A nanobody interface with a YD repeat-containing protein

The target is a YD repeat-containing protein from Pseudomonadota, and the sequence used may represent a single domain.

Target sequence: MQLTVSGYWILGMGIRFEVEYRALEAVLVNERVLVTFDWMAFDRNAPAQNFFCYDSSGNLLWRAPGIGMGAVDAYTGVTNETPLWVGNFSGFDCRIDETSGRVLETRFTK

The binder is a 113-residue nanobody (VHH), numbered sequentially along its chain rather than by an antibody convention.

Starting binder sequence: QVQLVESGGGLVQPGRSLRLSCAASGYTGDIIMMAWYRQAPGKQRELVASIYKNGRTNYADSVKGRFTISRDNGKNTVYLQMNSLKPEDTAVYYCNVDNTDYWGQGTQVTVSS

The two are predicted to dock like this:
Amino acid sequence: MQLTVSGYWILGMGIRFEVEYRALEAVLVNERVLVTFDWMAFDRNAPAQNFFCYDSSGNLLWRAPGIGMGAVDAYTGVTNETPLWVGNFSGFDCRIDETSGRVLETRFTK
Amino acid sequence: QVQLVESGGGLVQPGRSLRLSCAASGYTGDIIMMAWYRQAPGKQRELVASIYKNGRTNYADSVKGRFTISRDNGKNTVYLQMNSLKPEDTAVYYCNVDNTDYWGQGTQVTVSS
Repeated sequence: MQLTVSGYWILGMGIRFEVEYRALEAVLVNERVLVTFDWMAFDRNAPAQNFFCYDSSGNLLWRAPGIGMGAVDAYTGVTNETPLWVGNFSGFDCRIDETSGRVLETRFTK
Repeated sequence: QVQLVESGGGLVQPGRSLRLSCAASGYTGDIIMMAWYRQAPGKQRELVASIYKNGRTNYADSVKGRFTISRDNGKNTVYLQMNSLKPEDTAVYYCNVDNTDYWGQGTQVTVSS
């Protein structure tokens, strides 16, 4: 379920907390708030690692690792909720373990 | 190469204070959250305090009012000021960044009369 992003705020469904960068997208899945931050707020010479999971109170649960694609390695948003798939600017979709944030597999989509 | 180096532990009497520090290096990009965890013998590692880039903090109930977490964003360094130490605070203290699986060696804090 899409949440509202307003500046640094994540809002909706009884959820309200401030995050550290401007979010492009926030998705609520099973009481987990999946946030894709604007990759341009990060070092553009390295993987952005811009996909984060918070609980409903705004406590960080995990940060997804990069996938080894250098500067084009930036997450673009959730492409499927269950199982969790997340787009990546590198041309890969990434299946992410919703509990740990680990990348379980990647598949090329370009 | 990611490195976490904890320091500042020691043996102290109850009621005394210690200040822990941890330097994080080898990270690409910004660190959103820095945290202190502790692990006593025979127990699971537990969150003690966390601090976010925007300054918000969280504390375990057992340390509220006694411990203060702070960070120096320019140095990727986190501190834990531990006042009014109790024997129950005895543990190895570890820092962590962004709740990743990487852990350093930790620093021992022993509170004993």

The site consists mostly of strands and loops. It includes the target's acidic E20, aromatic Y21 and F52, aliphatic L60, and basic R63 and R102. All structures and outcomes here come from computation, and none has been measured in an assay. Each mutant is built on, and compared with, the best design so far, called the baseline.

Mutant 1. G29K/I32V changes two positions in CDR1. G29 has no consistent contact with the target, while I32 rests against target E20, Y21 and F52. The double replacement is predicted to enhance affinity and becomes the baseline. K29 reaches target Q49 and hydrogen bonds to the backbone of P47. V32 keeps the isoleucine's partners, although binder D30 loses a hydrogen bond to target Y21. The longer reach of lysine or the smaller bulk of valine may help, but their effects cannot be separated.

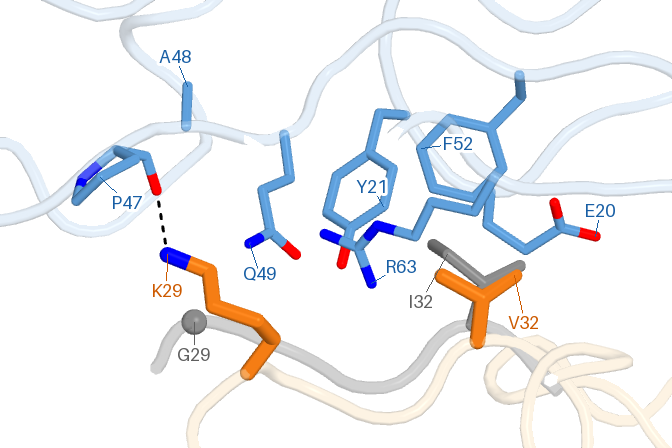
G29K/I32V near target E20, Y21, P47, Q49 and F52, with old side chains in gray, new ones in orange and target residues in blue. Throughout, dashed lines are the polar contacts of just the one model drawn; the text goes by what most predictions agree on, which may be fewer bonds.

Mutant 2. R56S replaces a CDR2 arginine that forms a salt bridge with target E20 and hydrogen bonds to the backbone of target E18 and G58. The replacement is expected to weaken binding greatly, and the baseline stands. The mutant cannot be placed reliably on the target. Serine is short and uncharged, so it probably can neither pair with the glutamate nor span the distance to the backbone.

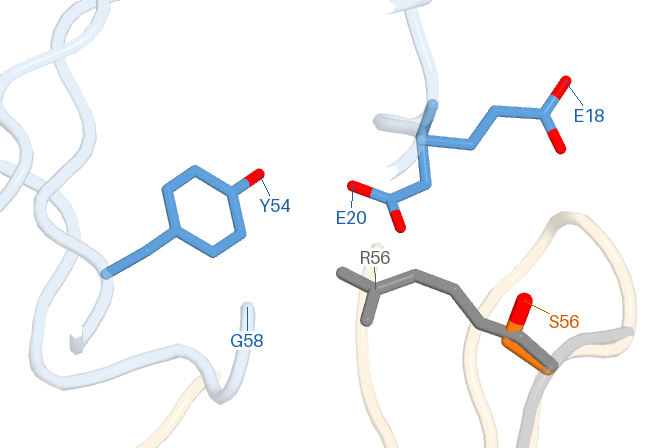
R56S overlaid on the baseline pose, with target E18, E20, Y54 and G58.

Mutant 3. R56M puts a long, flexible, nonpolar side chain in place of the same link to target E20, E18 and G58. In silico, it should lower affinity sharply, and it is not kept. Again no dependable complex emerges. Methionine offers much of arginine's length without its charge or hydrogen bond donors, which suggests that reach alone is insufficient.

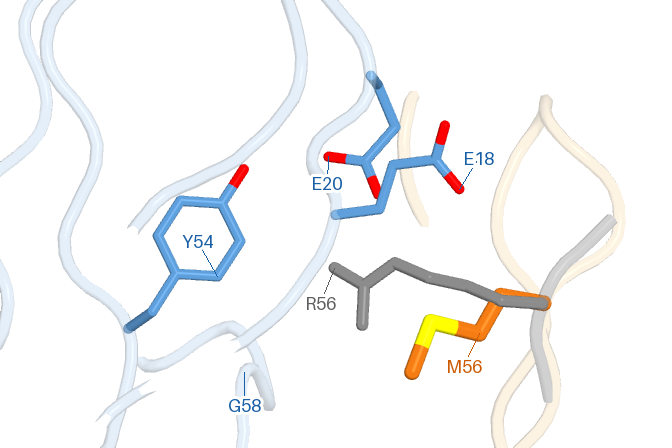
R56M superimposed on the baseline pose beside target E18, E20 and G58.

Mutant 4. R56I exchanges the arginine facing target E20 for a branched hydrophobic residue. The computed outcome against the baseline is strongly negative for binding, so R56 remains. The binding geometry is uncertain. A hydrocarbon side chain would have little to offer the carboxylate and backbone groups that arginine engages.

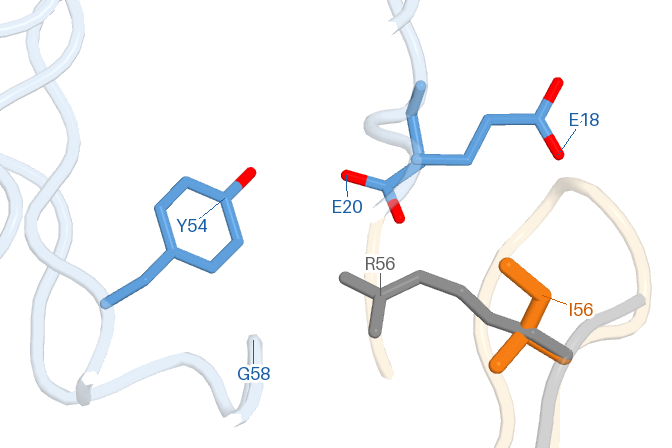
R56I laid onto the baseline pose, with target E18, E20 and G58.

Mutant 5. R56L/D98Y alters two salt bridges at once, that of binder R56 with target E20 and that of D98, in CDR3, with target R63. The pair is predicted to reduce affinity severely and is discarded. No credible arrangement of the two proteins is found. Given the other replacements of R56, leucine could account for the loss by itself, so the effect of tyrosine at 98 is unresolved.

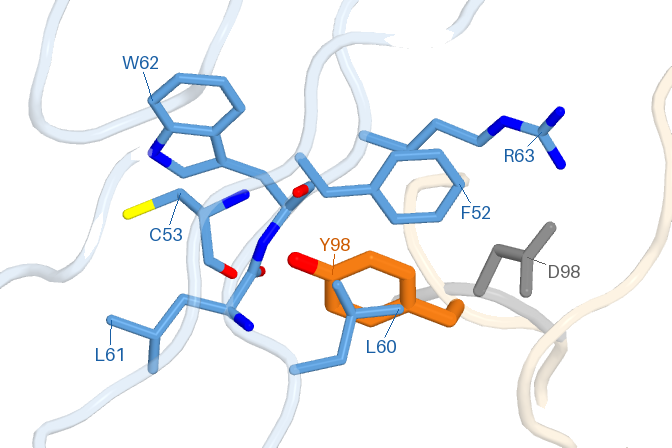
The D98Y replacement on the baseline pose, near target F52, L60, W62 and R63.

Mutant 6. D98N turns the aspartate paired with target R63 into its amide, leaving R56 in place. It is expected to weaken binding substantially, and D98 is retained. This mutant also lacks a reliable placement. Asparagine is nearly the same size as aspartate and can still form hydrogen bonds, so the negative charge opposite R63 is the likely requirement.

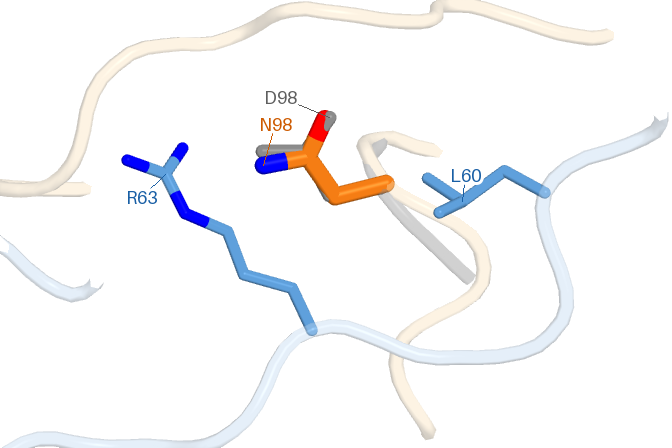
D98N overlaid on the baseline pose, with target L60 and R63.

Mutant 7. R56Q introduces a neutral polar residue where arginine binds target E20 and the nearby backbone. In silico, affinity should fall steeply, and the baseline is unchanged. The position of the nanobody is again poorly defined. Glutamine can donate hydrogen bonds but is shorter and uncharged. Taken with the serine and hydrophobic replacements, this points to a need for both length and positive charge.

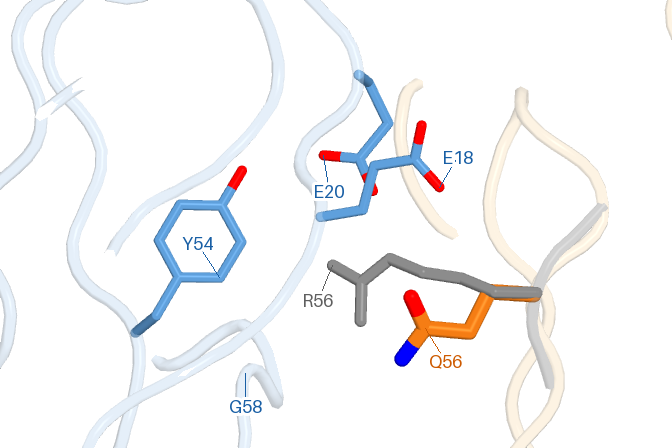
R56Q superimposed on the baseline pose near target E18, E20 and G58.

Mutant 8. V32A further shortens the CDR1 side chain that lies against target E20, Y21 and F52. The computed outcome is positive for binding, and this mutant becomes the baseline. A32 still touches Y21 and F52, though not E20 in this model. Two hydrogen bonds also disappear, from binder K29 to the target P47 backbone and from binder K53 to target Y21. The contacts therefore do not explain the gain. One possibility is that a methyl group lets the loop sit more comfortably against the aromatic rings.

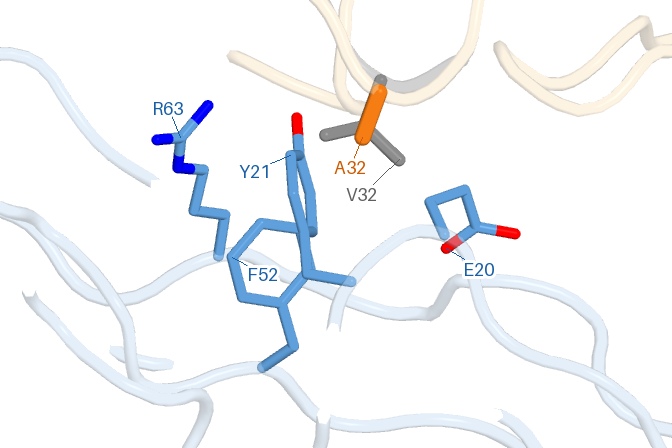
V32A with target E20, Y21, F52 and R63.

Mutant 9. N99L replaces a CDR3 asparagine that hydrogen bonds to the backbone of target L60. The replacement is predicted to reduce affinity by a large margin and is not carried forward. L99 makes nonpolar contact with target L60 and L61, and binder D30 gains contact with target Y21, but the hydrogen bond is gone. Leucine probably covers a polar backbone group without satisfying it, a cost that the extra packing does not repay.

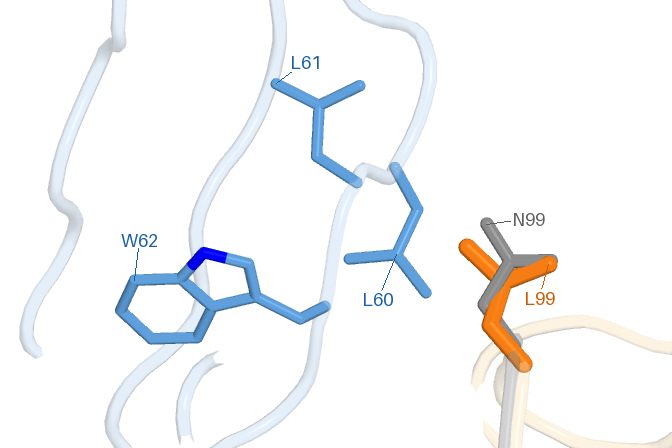
N99L beside target L60, L61 and W62.

Mutant 10. M33L/Y52F makes conservative changes to two binder residues that touch target L60. M33, in CDR1, lies against the leucine. Y52, in CDR2, contacts both L60 and E20 and hydrogen bonds to the L60 backbone. The combination is expected to weaken binding greatly, so both original residues stay. The model yields no trustworthy complex. Loss of the tyrosine hydroxyl is a plausible cause, but branched leucine may also fit less well than methionine, and neither change is isolated.

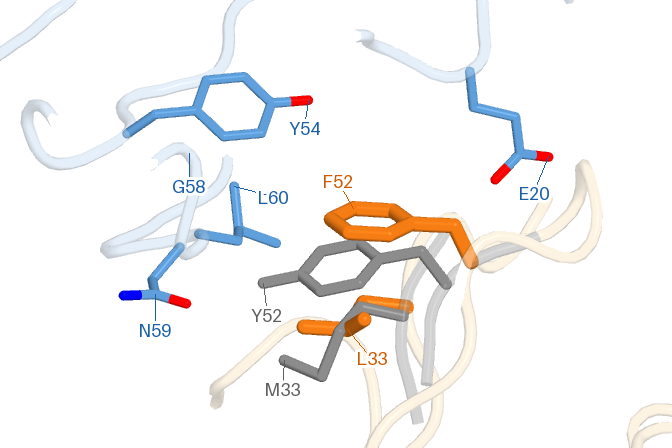
M33L/Y52F near target E20, G58, N59 and L60.

Mutant 11. T28S removes a methyl group from a CDR1 residue that has no persistent target contact. In silico, it should raise affinity, and it is adopted as the baseline. S28 only grazes target Q49 and R63, and the larger changes occur elsewhere. Binder K29 forms a salt bridge with target D43, binder D30 meets target F42, and binder D98 meets target L60, while binder R56 loses its bond to the target E18 backbone. The benefit is probably indirect, with unbranched serine allowing CDR1 to settle differently.

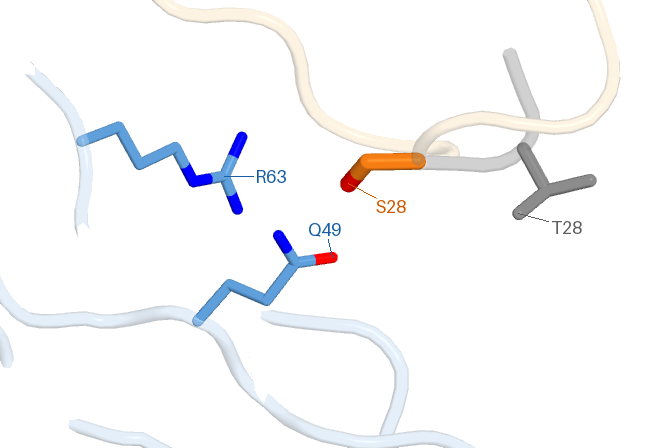
T28S with target Q49 and R63.

Mutant 12. Y52Q substitutes a flexible amide for the binder ring that lies against target E20 and L60 and bonds to the L60 backbone. The computed outcome is strongly negative for binding, and the tyrosine is kept. Q52 hydrogen bonds to target E20 and to the backbone of G58 and L60, but the ring's packing is lost. Binder K29 trades its salt bridge with target D43 for contact with Q49, and binder D30 and K53 lose contact with target F42 and Y21, respectively. Added hydrogen bonds, including one from binder R56 to the target S57 backbone, apparently cannot replace the aromatic surface.

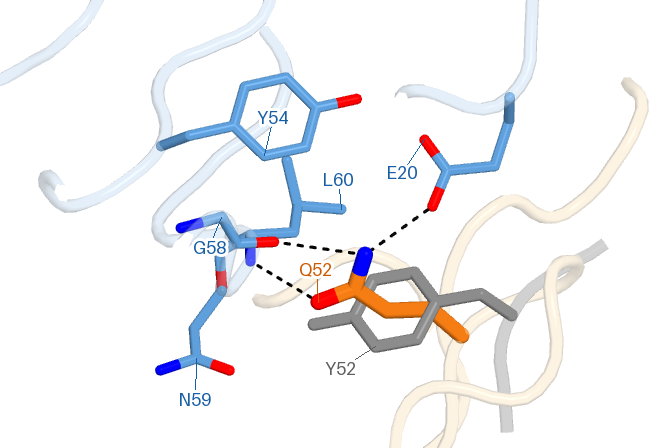
Y52Q among target E20, Y54, G58, N59 and L60.

Mutant 13. D30N/R56K neutralizes one binder residue and shortens another while preserving its charge. D30 touches target Y21 and F42 and bonds to R63 through its own backbone, while R56 engages target E20 and the G58 backbone. The double replacement is predicted to reduce affinity markedly and is set aside. N30 keeps the aspartate's contacts. K56 keeps the G58 bond but does not pair with E20, and the bridge from binder K29 to target D43 also disappears. Lysine may lack the reach or geometry of arginine, although either replacement could be responsible.

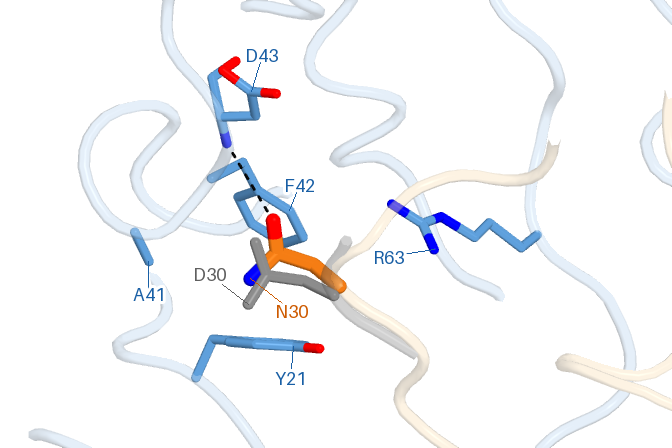
The D30N replacement near target Y21, F42, D43 and R63.

Mutant 14. D30I places a hydrophobic side chain where aspartate meets the rings of target Y21 and F42. It is expected to weaken binding considerably, and the baseline holds. I30 touches the same rings and preserves the backbone hydrogen bond to target R63, so the contacts leave the loss unexplained. Aspartate may help to shape CDR1 or provide a favorable charge near R63.

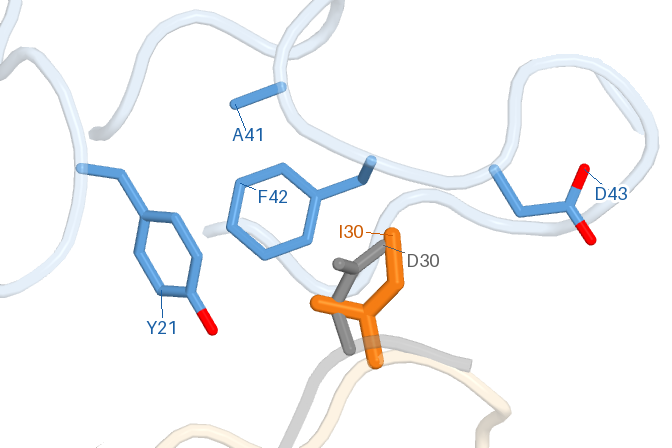
D30I with target Y21, A41, F42 and D43.

Mutant 15. Y52L puts an aliphatic residue in place of the binder tyrosine that contacts target E20 and L60 and bonds to the L60 backbone. In silico, it should lower affinity drastically, and it is not retained. No well-defined complex is obtained. Leucine supplies neither a flat ring nor a hydroxyl. Together with the glutamine result, this suggests that neither nonpolar bulk nor hydrogen bonding is enough alone.

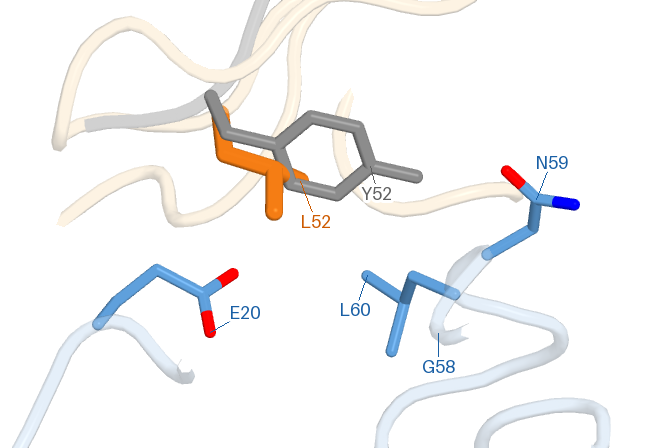
Y52L laid onto the baseline pose, with target E20, G58, N59 and L60.

Mutant 16. D30G removes the binder side chain that touches target Y21 and F42. The computed outcome is heavily negative for binding, and D30 stays. G30 keeps the backbone bond to target R63, and the backbones of binder G30 and I31 now bond to target Y21. However, the packing against both rings is lost, as is the salt bridge from binder K29 to target D43. Glycine may loosen the loop, but isoleucine kept those contacts and also fared poorly, so a property specific to aspartate is the likelier explanation.

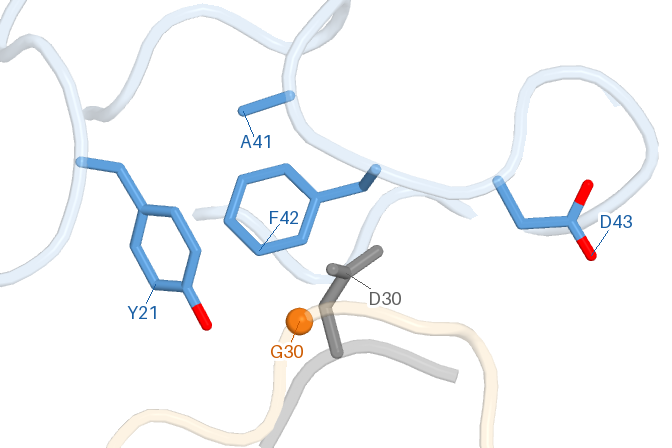
D30G beside target Y21, A41, F42 and D43.

Mutant 17. I31F/D101N enlarges a CDR1 residue that only brushes target Y21 and R63, and neutralizes a CDR3 aspartate that forms a salt bridge with target R102. The pair is predicted to reduce affinity and is not adopted. F31 makes only marginal contact with Y21, and N101 has no lasting partner. Binder K29 and D30 also lose their contacts with target D43 and F42, respectively. Either the missing charge pair or a disturbance of CDR1 by the bulky ring could underlie the decline.

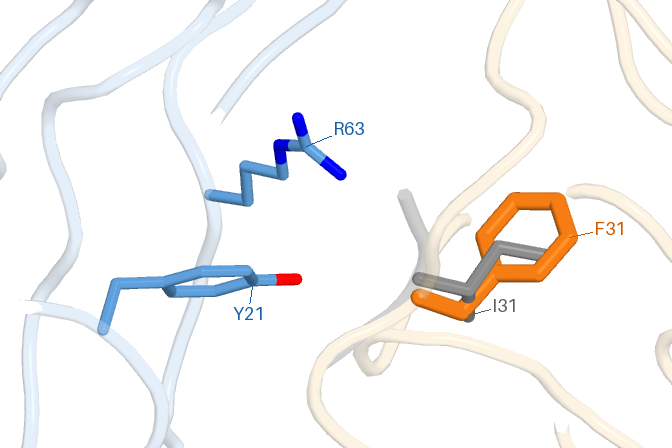
The I31F replacement with target Y21 and R63.

The best design overall is mutant 11, which carries T28S/G29K/I32A relative to the start. It is predicted to bind far better than the starting nanobody, and its interface is modelled with confidence.

Final binder sequence: QVQLVESGGGLVQPGRSLRLSCAASGYSKDIAMMAWYRQAPGKQRELVASIYKNGRTNYADSVKGRFTISRDNGKNTVYLQMNSLKPEDTAVYYCNVDNTDYWGQGTQVTVSS

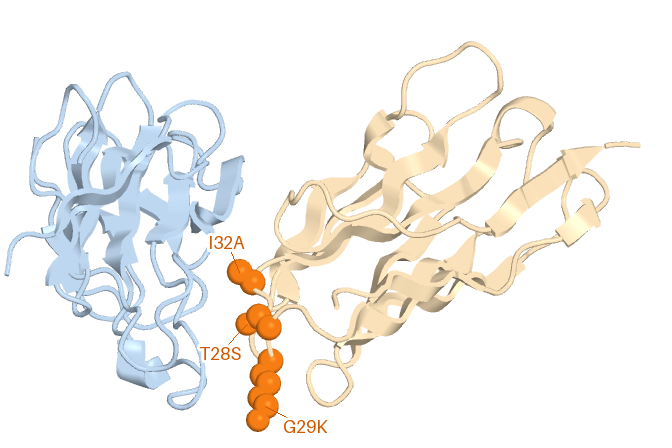
The whole final complex, with the target in pale blue, the binder in pale orange and the side chains that differ from the start as orange spheres.

For this target, the predictions favor a binder that matches the charges of the site and hydrogen bonds to its exposed backbone. Binder position 56 calls for arginine opposite target E20, and position 98 for aspartate opposite target R63. Around target L60, tyrosine at binder position 52 supplies both a ring and a backbone hydrogen bond, and asparagine at 99 supplies a further bond to that backbone. In CDR1, the predictions favor aspartate at 30, a small alanine at 32 against target Y21 and F52, and serine at 28. Binder K29 paired with target D43, D101 paired with target R102, and M33 against target L60 are reasonable to keep, although none was varied alone.

The changes predicted to be most harmful are neutralizing binder R56 or D98, exchanging Y52 for a nonaromatic residue, and putting isoleucine or glycine at 30 or leucine at 99. Even where the target surface looks hydrophobic, the models argue against giving up a charge or a backbone hydrogen bond for nonpolar contact.